A tryptophan, offering its broad indole ring from a helix, was the landmark of the binding site on this target, a TPM domain-containing protein from Thiotrichaceae. The binder was a 91-residue miniprotein. All structures and outcomes here come from prediction; no affinity was measured.

Target sequence: MVTVTKQQVSANSTRSTSRLKRWWRHALYMPWLTERYFKQDSLSQIEQAVKSAELGHVGEIVVIIEGNLPLKLAYYLDTQQRALDLFSHYQVWDTEYNSGMLLYVNICERQVELLADRGIHQFVTSEHWQTICEQVTSQFMQEHYVEGVLTGVQLIGQTLQAFYTARLQEPGNERSNRPILI

Starting binder: MSRDDDEERRRLIEELRELFRILFEEFARALRALLDEAREIRELARRRGGGDDDDEVRRRRRELRRKVRIFFRYFGALFRILVRAFRRALR

Backbone model:
């Protein structure tokens, strides 16, 4: 979980402006774009990437892809808060070694959030997760959404493999590897 | 009239400028997707023996035409609202 704020930039007077800009971006997003960006073949490709990324460690990777937020929520929630809510809602914390990972994608904001449970957070720096997020986001800026997600999943898997001695083949959960499309 | 009124007007104009930027960005994103889909349908028609009369080609064209109609209606309405707001702010 990324909680460290290194930048001292605090612009409280622009908070209302930021929420309005975010709201408009969600309001203007055409919902059919999500299915165009993430077709069934692409979702299957991501599912296989998640399966591969979970080999060799006990970490569990959940991918959630959301085109735009419901407009009521878009005014009040940023992508970080949305990812926290989804982490709880989909019970990503429910793993034996506290080793759940959420990769949350918000397409209209071209943002990704990466949330690690306690068992992972103690071994990997926030800067490392931020670097992965930046690589994914750079792909999103070029509208390479599937490529960005695949890169993110691969890098997460490599990170988890480097830090865990794992039971290969059987991470010990029933969780689906298919991305959740909202 | 005061300096505070001028600053509020200036801030409003800048807000509207940012909203126009977001509007055009999302318009362009959706338009590119619609143009890409049109290209894909033309390629499908070229590969199919029935050409433009193929059932799948006709189905996808109907769906695309519906998307295009909704797209221009939606963005047209929002564009007019923002133009009206901008003209009012410049008055």

That tryptophan, the target's Trp32, belonged to a nonpolar stretch with Trp24, Leu28 and Met30, bordered by the basic Lys21, Arg25, Arg36 and Arg110. Two binder helices lay against it. Each variant was made from the baseline, the best design up to that point, and compared with it.

## Variant 1: E25Q+R29D

The binder's Glu25 formed a salt bridge with target Arg25. Its Arg29 lay against target Tyr29, Leu33 and Tyr37 and hydrogen-bonded to Tyr145 and the Cys108 backbone, close to the like charge of Arg110. Together, the mutations greatly worsened predicted binding.

Gln25 only grazed the target. Asp29 paired with target Arg110, but gave up the arginine's packing and hydrogen bonds and sat near target Glu143. Repulsion between the two carboxylates may have contributed, though neither mutation was tested alone.

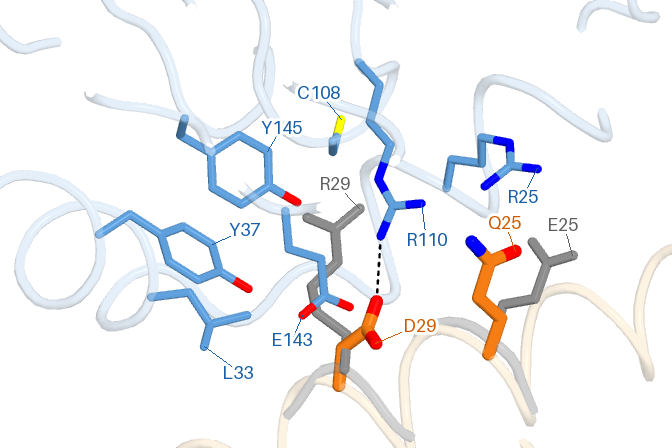
E25Q+R29D near target Arg25, Arg110 and Glu143, with old side chains in gray, new ones in orange and target residues in blue. The close-ups each come from a single predicted structure, whose polar contacts are dashed; the text follows the consensus of the predictions, so the two can differ.

## Variant 2: E25Y+E26R

Binder Glu25 and Glu26 both paired with target Arg25, and Glu26 also touched target Leu28. With E25Y+E26R on the binder, computed binding fell far below the baseline.

The model could not place this variant reliably, so its contacts were unknown. Removing both acids and adding a positive charge beside a target arginine was a plausible cause.

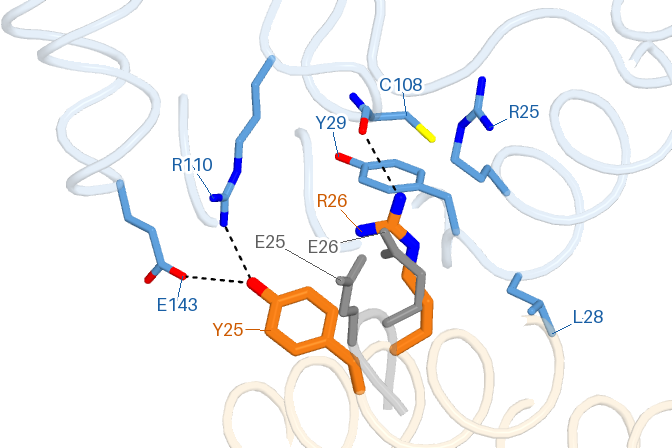
E25Y+E26R with target Arg25, Leu28 and Arg110.

## Variant 3: E25D

This mutation shortened binder Glu25, a partner of target Arg25, while keeping its charge. For E25D, the model expected binding to hold.

Asp25 made no lasting contact with the target. The original salt bridge therefore seemed dispensable, at least with binder Glu26 still next door.

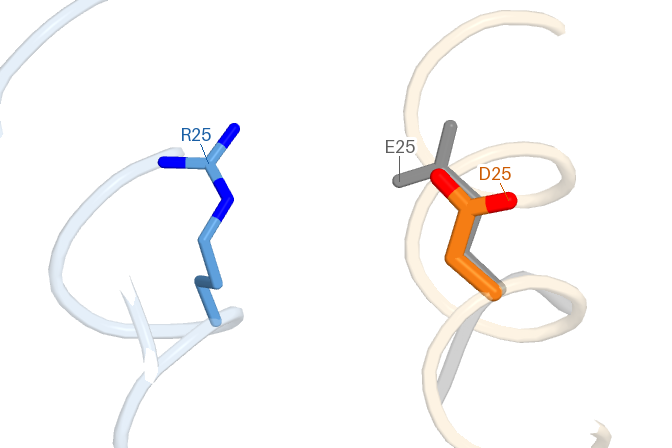
E25D beside target Arg25.

## Variant 4: E40V

Farther along the first helix, binder Glu40 formed a salt bridge with target Arg36. Relative to the baseline, E40V made the predicted interaction far weaker.

Val40 had no consistent partner. The binder's Asp36 paired with target Arg36 instead, evidently without making up the loss. The long acidic side chain probably anchored this end of the interface, although valine's poor fit in helices could also have mattered.

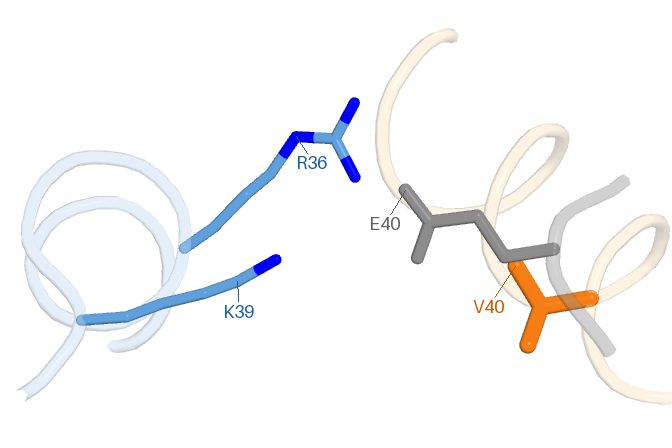
E40V near target Arg36 and Lys39.

## Variant 5: R32K+K67R

Binder Arg32 paired with target Glu143 while lying near target Arg110, and binder Lys67 rested on target Trp32. This exchange of basic residues left modelled binding about where it was.

Lys32 kept the salt bridge and no longer crowded Arg110, while Arg67 stayed on the indole. Both replacements were long and positive, and apparently did the same jobs as the originals.

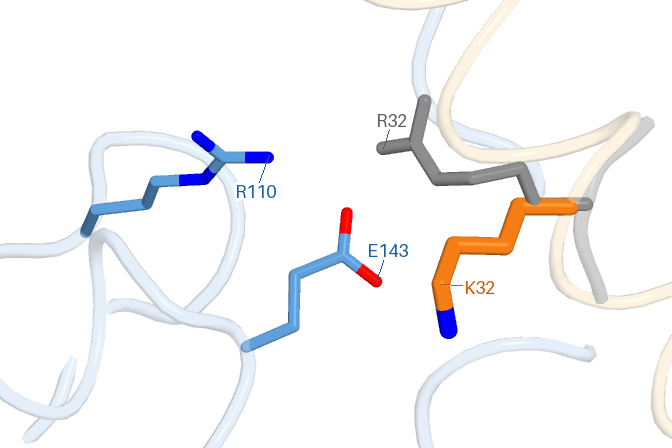
R32K with target Arg110 and Glu143.

## Variant 6: R29T

Binder Arg29 reached target Tyr29, Leu33, Tyr37, Cys108 and Tyr145, with the positive Arg110 nearby. R29T raised predicted binding above the baseline.

Thr29 merely brushed target Tyr37 and Glu143. Elsewhere, binder Leu19 gained contact with target Lys21 and a backbone hydrogen bond to Trp24, and binder Ile22 also reached Trp24. The charge conflicts of binder positions 29 and 32 with Arg110 disappeared. A slightly different seating of the helix may have outweighed the lost arginine contacts. R29T was carried forward.

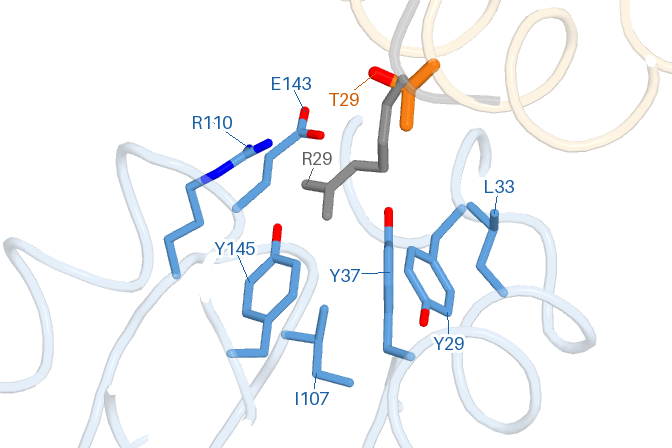
R29T among target Tyr37, Arg110, Glu143 and Tyr145.

## Variant 7: L82V

In the new baseline, Leu82 on the binder's second helix leaned against target Trp24. For L82V, the model expected binding to fall.

Val82 no longer held the ring, and the contacts that binder Leu19 and Ile22 had just gained were lost. A new salt bridge between binder Glu18 and target Lys21 did not compensate. Leucine's extra reach probably helped keep the nonpolar cluster around Trp24 together.

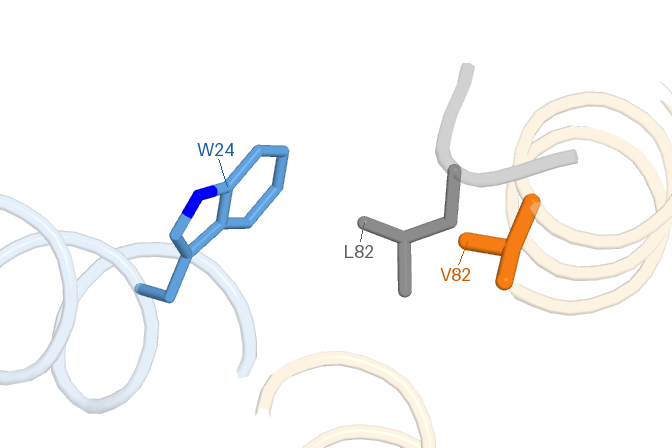
L82V beside target Trp24.

## Variant 8: T29R+L78A

Binder Thr29 made only glancing contact with target Tyr37 and Glu143, while binder Leu78 lay on target Trp24. Relative to the baseline, T29R+L78A made the computed interaction stronger.

The restored Arg29 again lay against target Tyr29, Leu33 and Tyr37, and hydrogen-bonded to Tyr145 and the backbones of Ile107 and Cys108, despite the nearby Arg25 and Arg110. Ala78 still touched Trp24.

This variant became the baseline. Since position 29 had reverted, it differed from the starting binder by L78A alone, which accounted for the net predicted gain over the start. A methyl group may have let the indole settle more comfortably than leucine had. Whether arginine or threonine was the better companion for Ala78 remained untested.

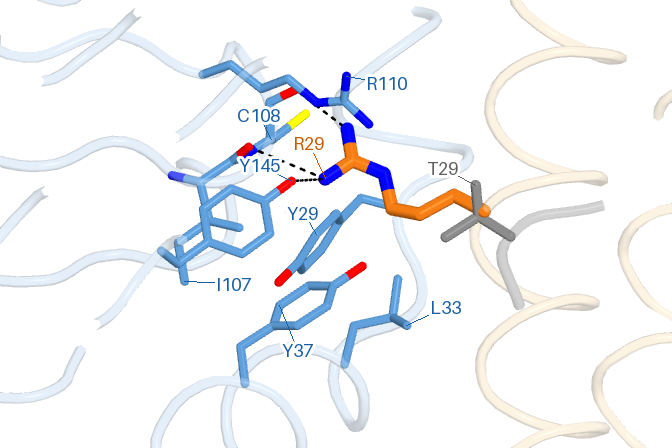
T29R with target Tyr29, Leu33, Tyr37, Ile107, Cys108 and Tyr145.

## Variant 9: I22Y

Binder Ile22 nestled among target Lys21, Trp24 and Arg25. Replacing it with tyrosine worsened predicted binding.

Tyr22 touched the same residues, but target Arg25 lost its salt bridge with binder Glu25 and its packing against binder Glu26. Because that bridge had seemed dispensable in E25D, the likelier explanation was that the bulky ring disturbed the local fit more broadly.

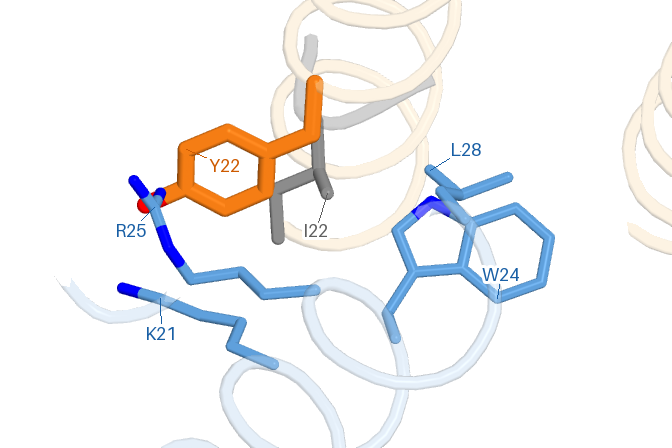
I22Y among target Lys21, Trp24, Arg25 and Leu28.

## Variant 10: D36N+Y74H

Binder Asp36 only skimmed target Arg36. Binder Tyr74 hydrogen-bonded to the backbone of target Ala27 and lay against Ala27, Leu28 and Met30. With D36N+Y74H, modelled binding stayed level with the baseline.

Asn36 remained marginal. His74 hydrogen-bonded to the backbones of Ala27 and Leu28 and kept contact with Leu28 and Met30, suggesting that another ring bearing a hydrogen-bond donor could serve here.

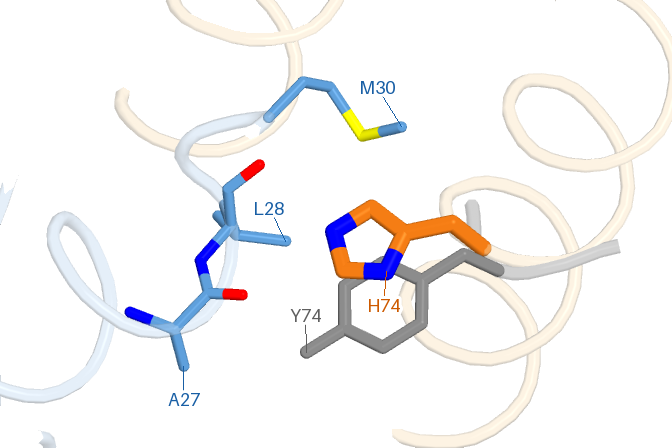
Y74H with target Ala27, Leu28 and Met30.

## Variant 11: E26Q

Binder Glu26 lay against target Arg25 and Leu28 and formed a salt bridge with the arginine. For E26Q, the model expected little change in binding.

Gln26 kept the Leu28 contact and hydrogen-bonded to the Arg25 backbone. Binder Glu25 also lost its bridge, while repulsions between Arg25 and the binder's Arg21 and Arg29 eased. These effects may have cancelled. The result also suggested that E25Y+E26R had suffered from more than missing salt bridges.

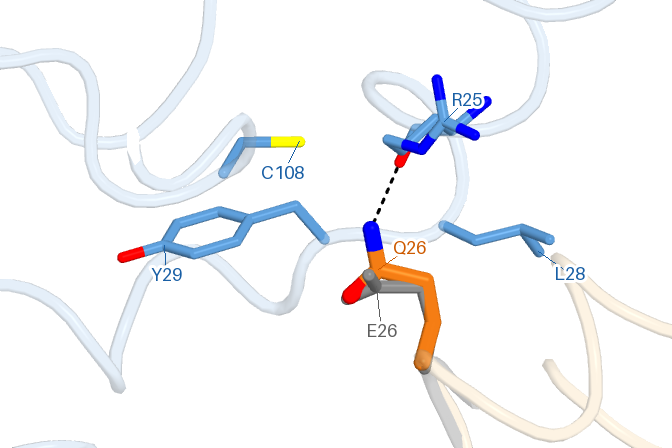
E26Q near target Arg25 and Leu28.

## Variant 12: A33G

The methyl group of binder Ala33 rested on target Trp32. Relative to the baseline, A33G made the predicted interaction neither stronger nor weaker.

Gly33 lost that contact, but its backbone hydrogen-bonded to target Arg36. With binder Ala30, Leu34 and Lys67 still around the indole, the methyl group was apparently expendable.

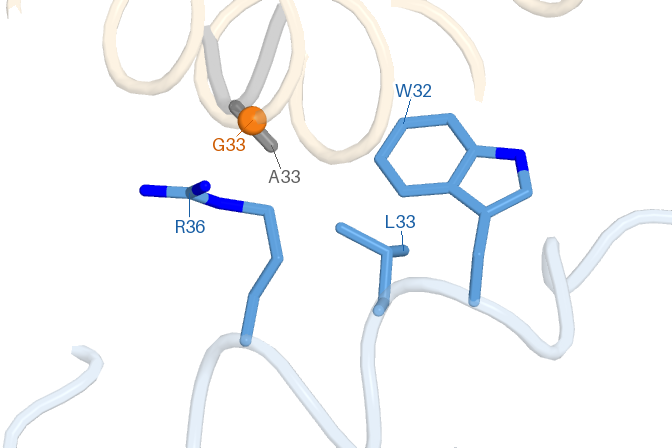
A33G near target Trp32, Leu33 and Arg36.

## Variant 13: E15D+F75Y

Binder Glu15 made fleeting contact with target Thr17, Leu20 and Lys21, while binder Phe75 lay on target Leu28 and Met30. The paired mutations left computed binding essentially unchanged.

Asp15 formed a salt bridge with Lys21. Tyr75 preserved the aromatic packing and added a hydrogen bond to the Leu28 backbone. The new polar contacts may have repaid little more than the cost of displacing water.

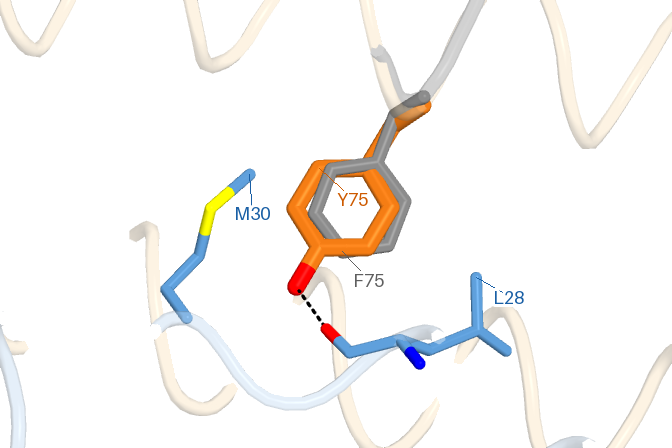
F75Y with target Leu28 and Met30.

## Variant 14: F27A

Phe27, on the binder's first helix, had no persistent contact with the target. With F27A, predicted binding was flat against the baseline.

Ala27 likewise stayed clear of the target, which probably explained the indifference. The result did not establish whether the ring mattered for the binder's own stability.

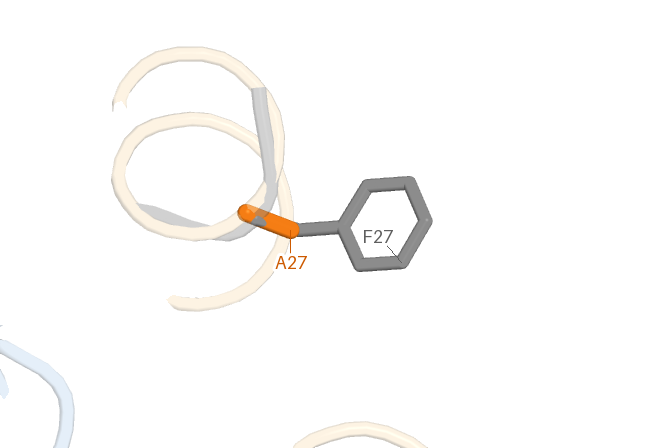
F27A, with no target residue close enough to be drawn.

## Variant 15: E18D

Binder Glu18 lay alongside target Lys21. For E18D, the model expected binding to remain about the same.

Asp18 kept the contact and added a salt bridge. As with Asp15, pairing with this lysine brought no evident benefit, perhaps because water competes well for charges at the rim of an interface.

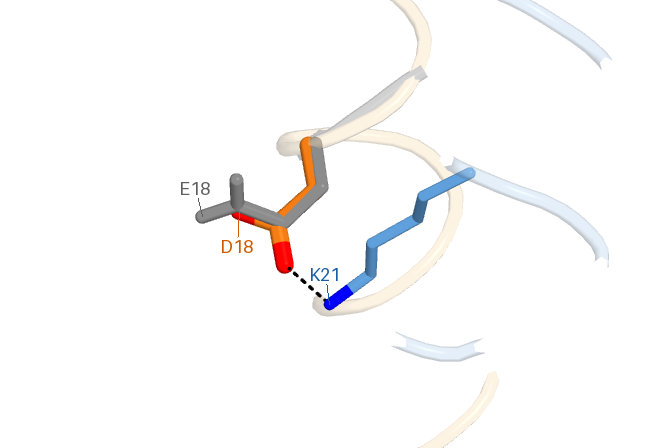
E18D beside target Lys21.

## Variant 16: K67L

Binder Lys67 lay across target Trp32. Relative to the baseline, K67L left the modelled interaction about as strong.

Leu67 also covered the ring. Binder Glu37 gained contacts with target Trp32 and Arg36, while binder Ala30 drew away from Trp32 and binder Tyr74 from target Met30. Since lysine, arginine and leucine were all tolerated, hydrocarbon contact probably mattered more here than charge.

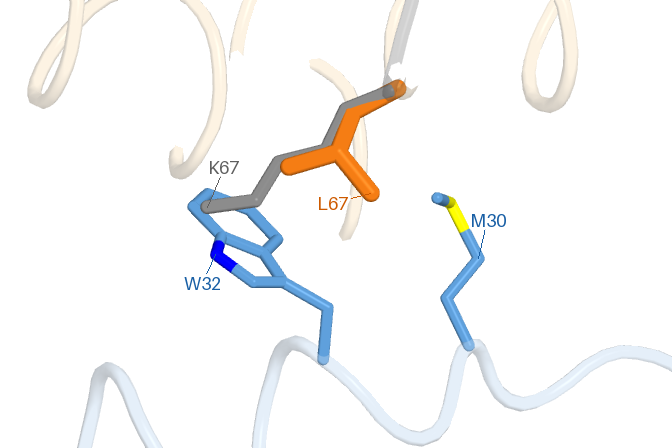
K67L near target Trp32 and Met30.

## What the target favored

The best design was variant 8, the starting binder with L78A as its only net mutation. It was predicted to bind far better than the start, with a confidently modelled interface.

Final binder: MSRDDDEERRRLIEELRELFRILFEEFARALRALLDEAREIRELARRRGGGDDDDEVRRRRRELRRKVRIFFRYFGAAFRILVRAFRRALR

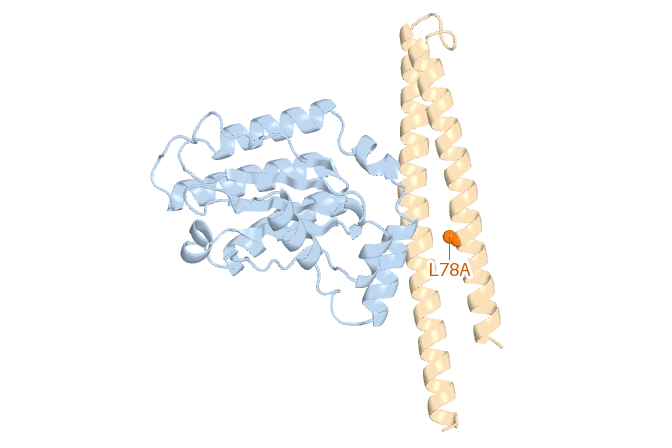
The final complex, with the target in pale blue, the binder in pale orange and the side chain that differs from the start as orange spheres.

The predictions favored a carefully sized nonpolar surface around target Trp24: a small alanine at binder position 78, leucine's reach at 82 and a compact isoleucine at 22, with Leu19 alongside. Rings at binder positions 74 and 75 covered target Leu28 and Met30, and tolerated conservative changes. Binder Ala30, Ala33, Leu34 and a long side chain at 67 met target Trp32, with some latitude at 33 and 67.

Among charged contacts, the predictions most clearly favored binder Glu40 opposite target Arg36. Salt bridges to target Arg25 could be surrendered, and new ones to Lys21 brought no clear gain. Binder position 29 accepted either a far-reaching arginine or a small threonine.

The changes to avoid, by these predictions, were valine at binder position 40 or 82, tyrosine at 22, and the pairs E25Q+R29D and E25Y+E26R.